User: The target is an endonuclease domain-containing protein from Phascolarctobacterium: MGFIEQNRDLLPYAKYLRKNMTKQEKHLWYDFLSKHRLKWYRQRIIGSYIVDFYCSKLKLVIEIDGGQHLQKNNLYCDNVRTLALQQEGIYVLRFMNSDIDYHFDYVCNEIEKNINERLEKCMDSISKKSPL

The starting antibody Fv is: VH: QVQLVQSGAEVKKPGSSVKVSCKASGGSFSKHAIHWVRQAPGQGLEWMGGIIAQDGQTDYNQRFKGRVTITADESTSTAYMELSSLRSEDTAVYYCARGKYPYFFHSPLDYWGQGTLVTVSS VL: DIVMTQTPLSLSVTPGQPASISCRSSQSPLDSNGPAFHHWYLQKPGQSPQLLIYFIEARFSGVPDRFSGSGSGTDFTLKISRVEAEDVGVYYCMQIIGNIITFGQGTKLEIK

The two are predicted to dock like this:
């Protein structure tokens, strides 16, 4: 059972982000993730971080990085955040705003590819356990 | 509890520079942004710029166009703001303030220093 | 240039009565490619500014529940349901759009 403690000091920020999603976040959510067979959460608090989209079943995070996230000032924070999430067994899949705007079919296919890869790892782990 | 303590009041002549310090205690310093905000007499608040000490990232209000330099020293938990080529219009109280969330440069400013009066007169 | 316009600029209130302060941005968050944030600060007489409301509606620690914030788009409102003597001071709205931080001109609240 993988409970990841939430920093409740982030609740106002997470609520704000859900109410004020970007165009690209709305596109990915309403046109793909909210309709998906797996349960996805928006602006989910994981530890001390807020992630854009999260599938808890697969510990899969999807992030949409704006042009401002590629600014020099923010790059270090993104790396520290990614390493912290990886320590919790979370995989982070990143897309640019332009990927969402101009290559949406590719984005959806890449998400499905990563879902299938993580599902295969789960199946392989179960089949490799010693029967008792 | 987080406290921000600033250096004392200064009187400066036009054309000179001033460097104001802001020492943090009672909480995390290096991961939080430190912003500088000034207030001219009888006027409102004006953002000058900010820094996250751990990675040296800075951003400035373009209205100061190269006159402001913001630095930080992690070993002393102190941020500095230097304003050059001073004019009488730079007479103001200068505040430092801390961003509430670590690694979030534009976070809300939860703790403020006591302010430093800088007077520019000939 | 982004301008944050507060109304009224001055407010004189009988203790126990409500107060309302409006803040309007000259630029819509929808016209920006970056994140937008909106906060309220209070500067009591002779004191430094203090955080009051952040992310439009969240109260900072120790702020009484008689304070509330609301708004969307370009229009934001701070309300005090029942003004007390300790509420005197200057209220500033603040917005961040596209890495530009802009304060409103301030609203002075007085007790009459």
């Amino acid at each position: 059972m993988g409970f990841i403690e939430q920093n409740r000091d982030l609740l106002p920020y997470a609520k704000y982000l859900r109410k004020n999603m970007t165009k690209q976040e709305k596109h990915l959510w309403y046109d793909f993730l909210s309709k998906h067979r797996l349960k996805w959460y928006r602006q989910r608090i994981i530890g001390s971080y807020i992630v854009d989209f999260y599938c808890s079943k697969l510990k899969l995070v999807i992030e949409i990085d704006g042009g401002q996230h590629l600014q020099k000032n923010n790059l270090y924070c993104d790396n520290v955040r990614t390493l912290a999430l990886q320590q919790e067994g979370i995989y982070v899949l990143r897309f640019m705003n332009s990927d969402i705007d101009y290559h949406f079919d590719y984005v959806c296919n890449e998400i499905e590819k990563n879902i299938n890869e993580r599902l295969e790892k789960c199946m392989d782990s179960i089949s490799k356990k010693s029967p008792l | 509890q987080v406290q921000l303590v600033q250096s004392g009041a200064e009187v400066k002549k036009p054309g000179s520079s001033v460097k104001v310090s802001c020492k943090a205690s009672g909480g995390s310093f290096s991961k939080h942004a430190i912003h500088w905000v000034r207030q001219a007499p009888g006027q409102g608040l004006e953002w000058m710029g900010g820094i996250i000490a751990q990675d040296g990232q800075t951003d400035y209000n373009q209205r100061f166009k190269g006159r402001v330099t913001i630095t930080a020293d992690e070993s002393t938990s102190t941020a500095y703001m230097e304003l050059s080529s001073l004019r009488s219009e730079d007479t103001a109280v200068y505040y430092c303030a801390r961003g509430k969330y670590p690694y979030f440069f534009h976070s809300p400013l939860d703790y403020w220093g006591q302010g430093t009066l800088v007077t520019v007169s000939s | 240039d982004i301008v944050m316009t507060q109304t009224p600029l001055s407010l004189s209130v009988t203790p126990g009565q409500p107060a309302s302060i409006s803040c309007r941005s000259s630029q819509s968050p929808l016209d920006s490619n970056g994140p937008a944030f909106h906060h309220w600060y209070l500067q009591k007489p002779g004191q430094s500014p203090q955080l009051l409301i952040y992310f439009i509606e969240a109260r900072f620690s120790g702020v009484p529940d008689r304070f509330s914030g609301s708004g969307s788009g370009t229009d934001f409102t701070l309300k005090i349901s029942r003004v007390e003597a300790e509420d005197v001071g200057v209220y500033y709205c603040m917005q961040i759009i596209g890495n530009i931080i802009t304060f409103g001109q301030g609203t002075k609240l007085e007790i009459k």

Where does it sit on the target?

Reply: The light chain covers a helical patch at target P12, Y13 and Y16, with salt bridges to K15 and K19. The heavy chain reaches target D9, L10 and Y13, plus a second stretch from K72 to C77. Numbering is sequential along each chain. All structures and binding effects here are computed predictions, not experimental findings.

User: Heavy-chain Q57 rests against target N73 and hydrogen-bonds to the backbone of K72 and N73. Should I expect Q57I to leave binding intact, or change it?

Reply: Change it, for the worse, in the prediction. The variant has no reliable placement. Isoleucine cannot make side-chain hydrogen bonds, so it probably suits this exposed backbone poorly. The start remains the incumbent, the best design so far.

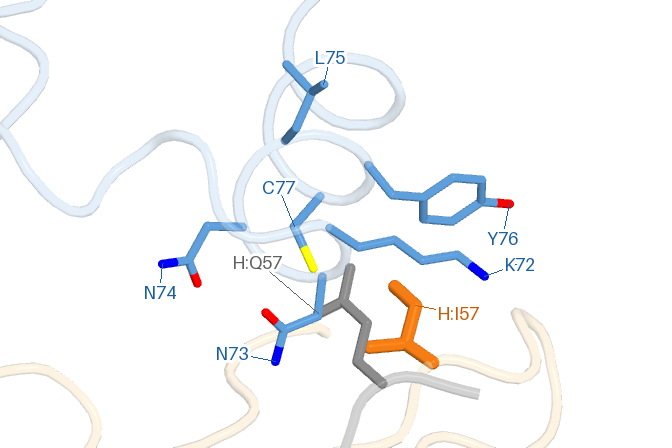
Heavy-chain Q57I beside target K72 through C77, with the old side chain gray, the new one orange and target residues blue. The close-ups each come from a single predicted structure, whose polar contacts are dashed; the text counts only contacts that most of the models share.

User: Heavy-chain Y103 touches target Y76 and C77. Light-chain E57 pairs with target K15 and K19, light-chain A58 touches target P12, and light-chain G98 has no stable contact. Classify the effect of heavy-chain Y103F + light-chain E57Q + A58W + G98L on affinity: enhancing, neutral, or detrimental?

Reply: Detrimental, by a large predicted margin, and no dependable pose emerges. Removing the charge that pairs with the lysines could hurt, as could the added bulk, but this variant cannot separate the mutations.

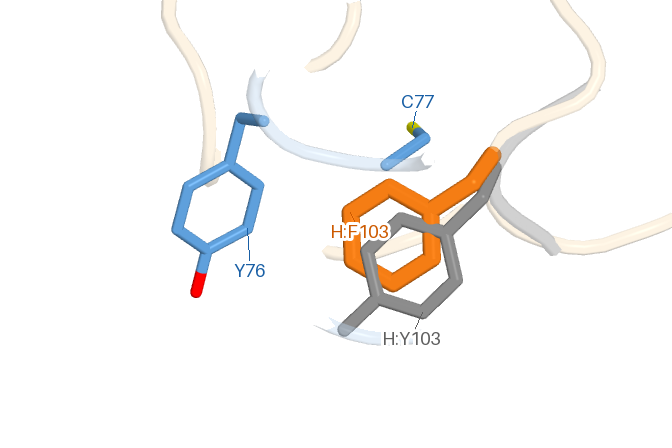
Heavy-chain Y103F near target Y76 and C77, with the variant laid onto the earlier design's pose.

User: Light-chain F55 lies against target P12, Y13 and Y16. Is binding impaired by F55M?

Reply: Yes, predicted binding is impaired, and the binder's position becomes uncertain. A flat ring probably fits among the proline and tyrosines better than a flexible methionine does.

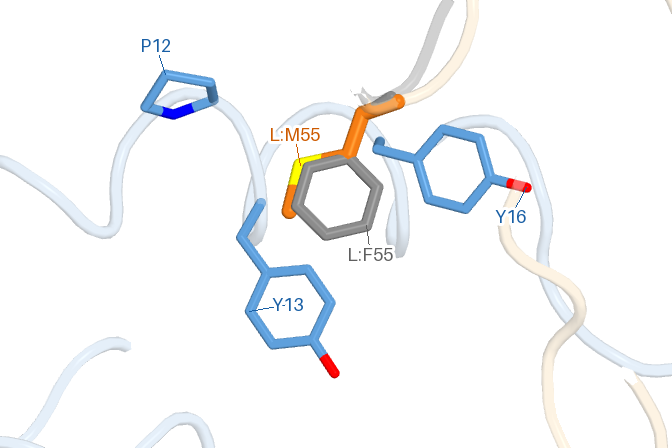
Light-chain F55M with target P12, Y13 and Y16.

User: Heavy-chain F104 contacts target Y13. Does F104Y undermine what the incumbent already does well?

Reply: No, it builds on it, with a large predicted gain. The tyrosine keeps target Y13, adds Y49 and hydrogen-bonds to the backbone of I50. Neighboring heavy-chain Y103 also picks up target S48 and Y49. The new hydroxyl likely fastens the loop to this strand. This variant becomes the incumbent.

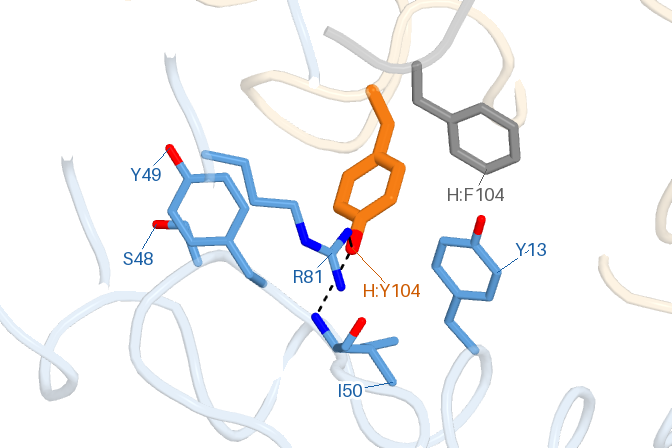
Heavy-chain F104Y among target Y13, S48, Y49, I50 and R81.

User: Light-chain H38 only grazes target Y16. Should H38V be considered a gain-of-binding variant?

Reply: No, it loses much of its predicted binding, and the complex cannot be modelled with confidence. So faint a contact hardly explains that. Perhaps the ring supports the surrounding loops in a way that a short, branched valine cannot.

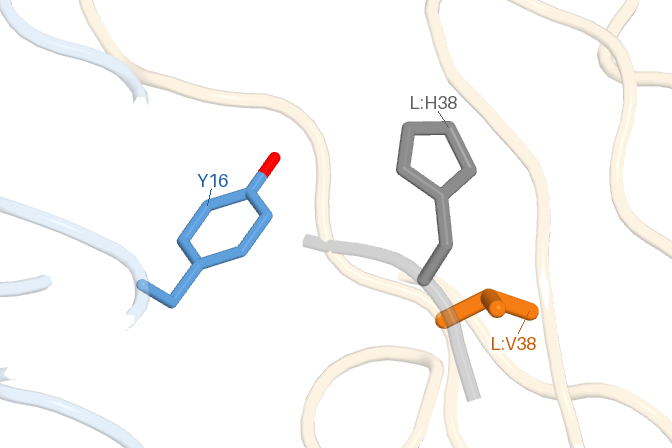
Light-chain H38V beside target Y16.

User: Light-chain I56 leans on target Y16. Should I expect I56M to leave binding intact, or change it?

Reply: Leave it about intact, as modelled. Methionine also reaches target Y16, suggesting that either hydrophobic side chain serves. The incumbent keeps isoleucine.

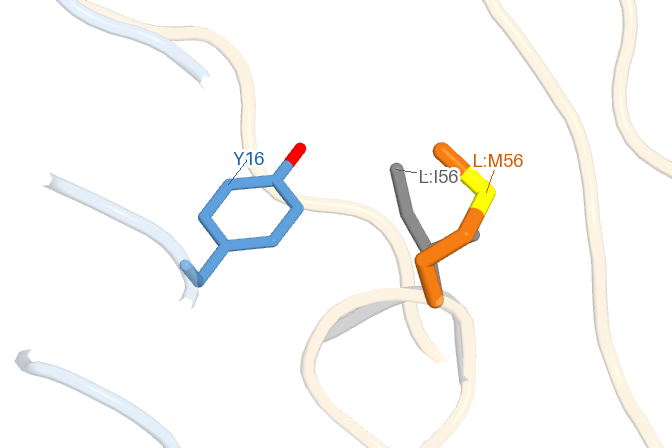
Light-chain I56M beside target Y16.

User: Heavy-chain Y101 now touches target D9, L10 and Y13, and hydrogen-bonds to the D9 backbone. Is Y101A enhancing, neutral, or detrimental?

Reply: Strongly detrimental to predicted affinity, leaving no trustworthy pose. Alanine has neither the ring nor the hydroxyl, so the mutation probably removes an anchor on this helix.

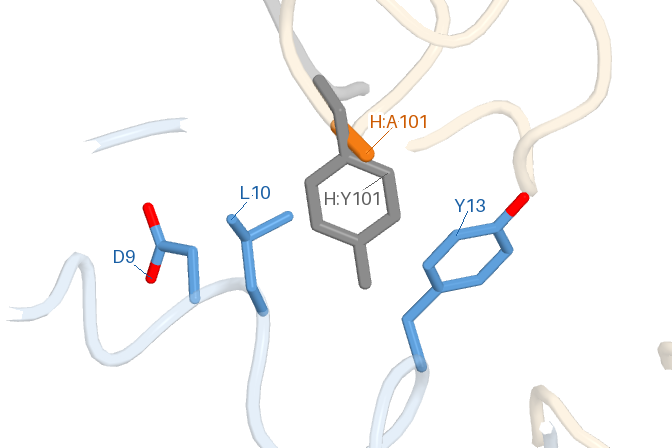
Heavy-chain Y101A with target D9, L10 and Y13.

User: Return to light-chain H38 and its faint contact with target Y16. Is binding impaired by H38Y?

Reply: Not at all; predicted binding is enhanced. Tyrosine still only brushes target Y16, and heavy-chain Q57 stops packing against target N73, so the contacts don't explain the gain. Given the valine result, a larger flat ring may brace the binding loops better. H38Y joins heavy-chain F104Y in the incumbent.

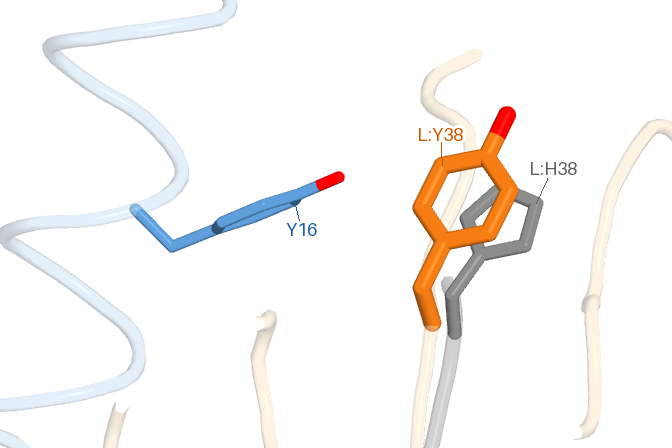
Light-chain H38Y beside target Y16.

User: Heavy-chain Y103 now meets target S48, Y49 and Y76, and light-chain F55 meets target P12, Y13 and Y16. Light-chain G34 has no lasting contact, while light-chain G98 grazes target Q71. Does heavy-chain Y103R + light-chain G34F + F55L + G98A undermine the incumbent?

Reply: Yes, it severely undermines predicted binding, and no clear pose results. Replacing two contacting aromatic rings is a plausible cause, and replacing glycines may strain the loops. No single mutation can be blamed.

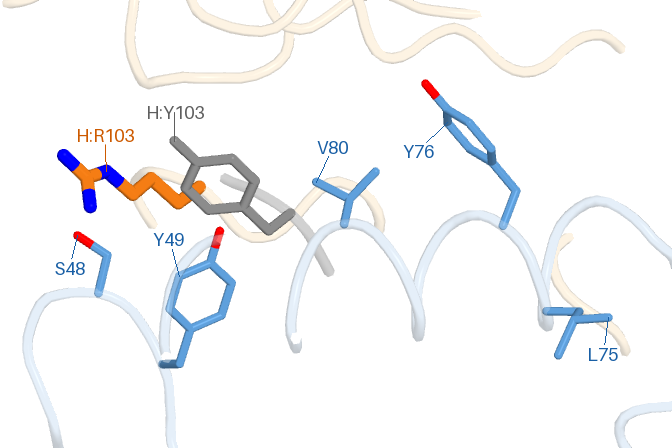
Heavy-chain Y103R among target S48, Y49, L75, Y76 and V80.

User: Heavy-chain F105 just brushes target N74. Should F105T be considered a gain-of-binding variant?

Reply: No, computed binding falls sharply. Threonine contacts target K72, the binder shifts, and heavy-chain Y103 loses target S48. The phenylalanine may matter more for shaping CDR-H3 than for touching the target.

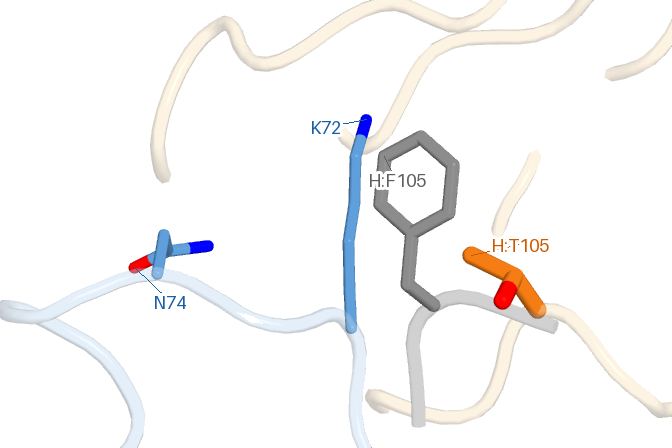
Heavy-chain F105T near target K72 and N74.

User: Heavy-chain F105Y keeps a ring at that spot beside target N74. Should I expect it to leave binding intact, or change it?

Reply: Change it, much for the worse, in the prediction. Tyrosine skims target K72, N73 and N74, and heavy-chain Y103 again loses target S48. Both replacements bring a hydroxyl, so the position may need a wholly nonpolar ring, though the contacts don't settle that.

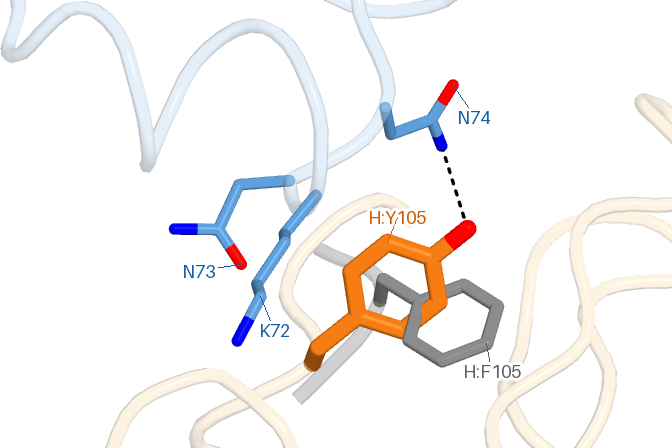
Heavy-chain F105Y near target K72, N73 and N74.

User: Heavy-chain D55 touches target Y76. Light-chain P29 has no stable contact, light-chain F37 lies on target Y13, Y16 and L17, and light-chain A58 now grazes target P12. Classify heavy-chain D55Y + light-chain P29Q + F37I + A58N: enhancing, neutral, or detrimental?

Reply: Enhancing, as modelled. Heavy-chain Y55 spans target Y76 and V80, and light-chain N58 settles against target P12. Light-chain Q29 still has no stable contact, and light-chain I37 only skims target Y13 and Y16. Nearby, light-chain S32 gains a backbone hydrogen bond to target N97, and light-chain P35 meets target Y16 and N20.

The gain may come from the new tyrosine covering hydrophobic surface, or from CDR-L1 reseating around a smaller residue, but no mutation is isolated. All four enter the incumbent.

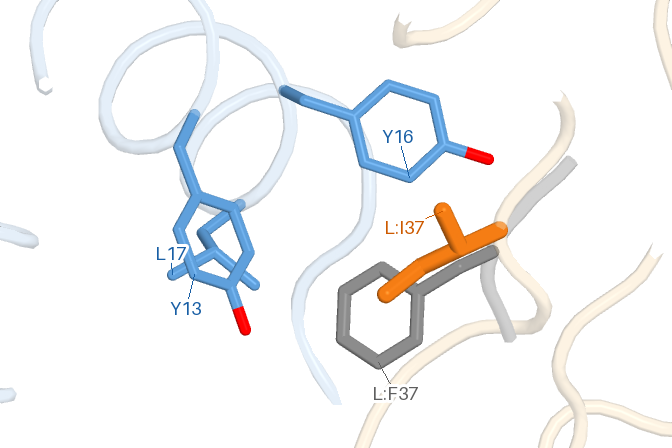
Light-chain F37I with target Y13, Y16 and L17.

User: Heavy-chain Y104 touches target Y13 and hydrogen-bonds to the I50 backbone. Is binding impaired by Y104N?

Reply: Yes, it is predicted to be impaired. Asparagine scarcely reaches target Y13 and loses the hydrogen bond, although heavy-chain Q57 gains contact with target C77. With phenylalanine also behind tyrosine, the position seems to need both a ring and a polar tip at the right distance.

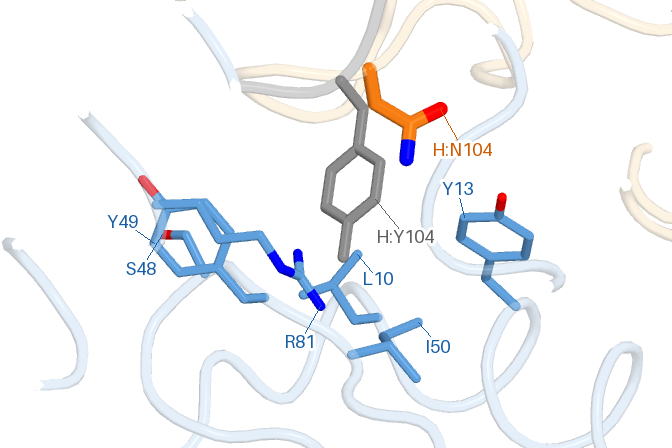
Heavy-chain Y104N among target L10, Y13, S48, Y49, I50 and R81.

User: Light-chain F55 still sits against target P12, Y13 and Y16. Does F55I undermine what the incumbent does well?

Reply: Yes, it undermines it, with a large predicted loss. Isoleucine touches the same residues, light-chain I37 packs more closely against target Y13 and Y16, and heavy-chain Y55 gains a backbone hydrogen bond to target Y76. However, light-chain S32 loses its bond to target N97, and light-chain E57 loses its salt bridge to target K19. As with methionine, hydrophobicity alone seems insufficient; the ring's shape probably helps seat the light chain.

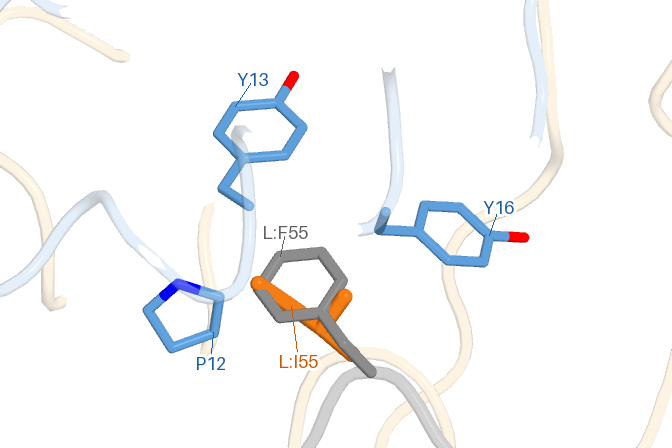
Light-chain F55I with target P12, Y13 and Y16.

User: Heavy-chain T58 makes no consistent target contact. Should T58Q be considered a gain-of-binding variant?

Reply: No, the expected effect on binding is about neutral. A backbone hydrogen bond to target N73 appears, but it seems to add little. The incumbent keeps threonine.

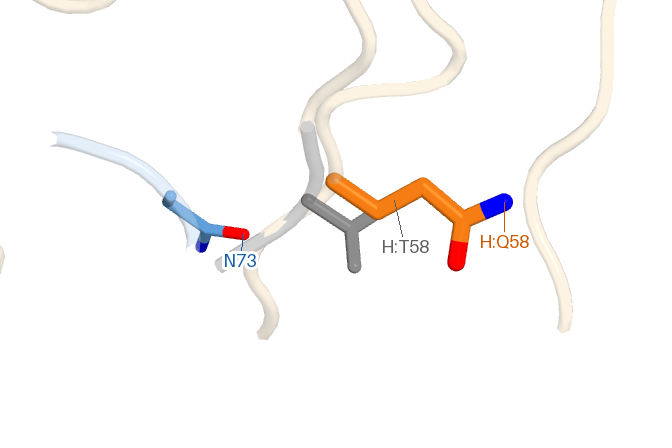
Heavy-chain T58Q near target N73.

User: Heavy-chain Y103 now rests on target S48 and Y49. Should I expect Y103F alone to leave binding intact, or change it?

Reply: Leave it essentially intact, by prediction. Phenylalanine keeps both contacts, so the hydroxyl looks dispensable. That points toward the light-chain mutations in the earlier variant containing Y103F, although the ring had different neighbors then. The incumbent keeps tyrosine.

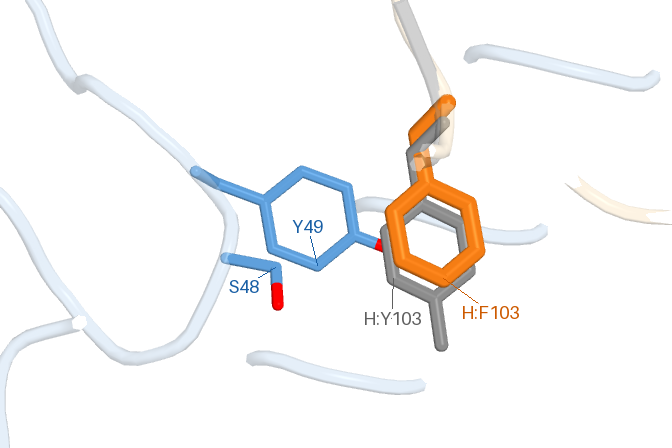
Heavy-chain Y103F beside target S48 and Y49.

User: Light-chain N58 contacts target P12. Is N58L enhancing, neutral, or detrimental?

Reply: Detrimental, with a large drop in computed affinity. Leucine still touches target P12, and heavy-chain Y104 gains target L10, but light-chain Y54 loses its contact with the proline. The bulkier, nonpolar side chain may disturb the fit there, though that only partly explains so large a loss.

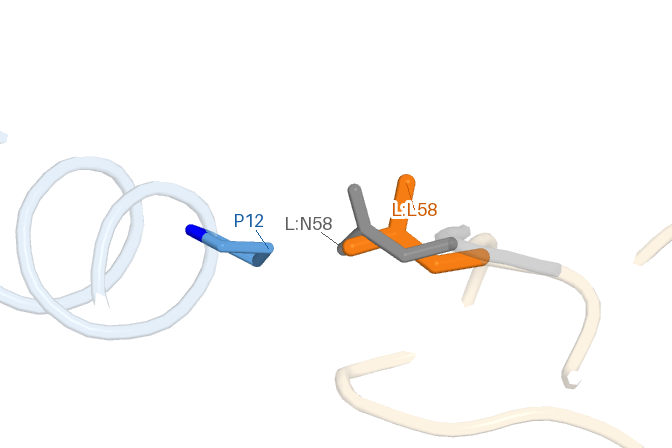
Light-chain N58L beside target P12.

User: Which design is best overall?

Reply: The incumbent carrying heavy-chain D55Y + F104Y and light-chain P29Q + F37I + H38Y + A58N. Its predicted binding is far better than the start's, and its interface is modelled with confidence. Its sequence is: VH: QVQLVQSGAEVKKPGSSVKVSCKASGGSFSKHAIHWVRQAPGQGLEWMGGIIAQYGQTDYNQRFKGRVTITADESTSTAYMELSSLRSEDTAVYYCARGKYPYYFHSPLDYWGQGTLVTVSS VL: DIVMTQTPLSLSVTPGQPASISCRSSQSQLDSNGPAIYHWYLQKPGQSPQLLIYFIENRFSGVPDRFSGSGSGTDFTLKISRVEAEDVGVYYCMQIIGNIITFGQGTKLEIK

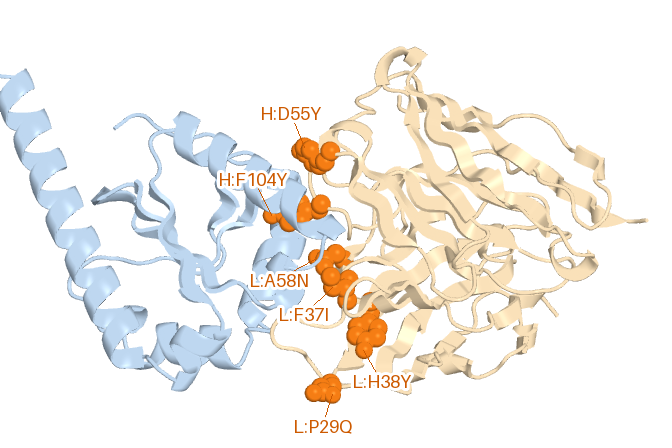
The whole final complex, with the target pale blue, the binder pale orange and side chains that differ from the start as orange spheres.

User: What does this target want from a binder?

Reply: The predictions favor aromatic rings against the helix bearing target P12, Y13 and Y16. That means phenylalanine at light-chain 55, and tyrosines at heavy-chain 101 and 104, which also hydrogen-bond to the target backbone at D9 and I50. Heavy-chain 103 takes tyrosine or phenylalanine against target S48 and Y49, and light-chain 56 takes isoleucine or methionine. Tyrosine at light-chain 38 and phenylalanine at heavy-chain 105 are favored despite little direct contact.

The favored design also places heavy-chain Y55 on target Y76 and V80, light-chain E57 opposite target K19, and CDR-L1 along target Y16, N20, Q24 and N97, though their separate contributions are untested.

The predictions argue against aliphatic replacements at light-chain 55, small residues at heavy-chain 101 or 104 or light-chain 38, and a hydroxyl at heavy-chain 105. They also disfavor trading the amide of heavy-chain Q57 or light-chain N58 for a branched hydrophobic side chain.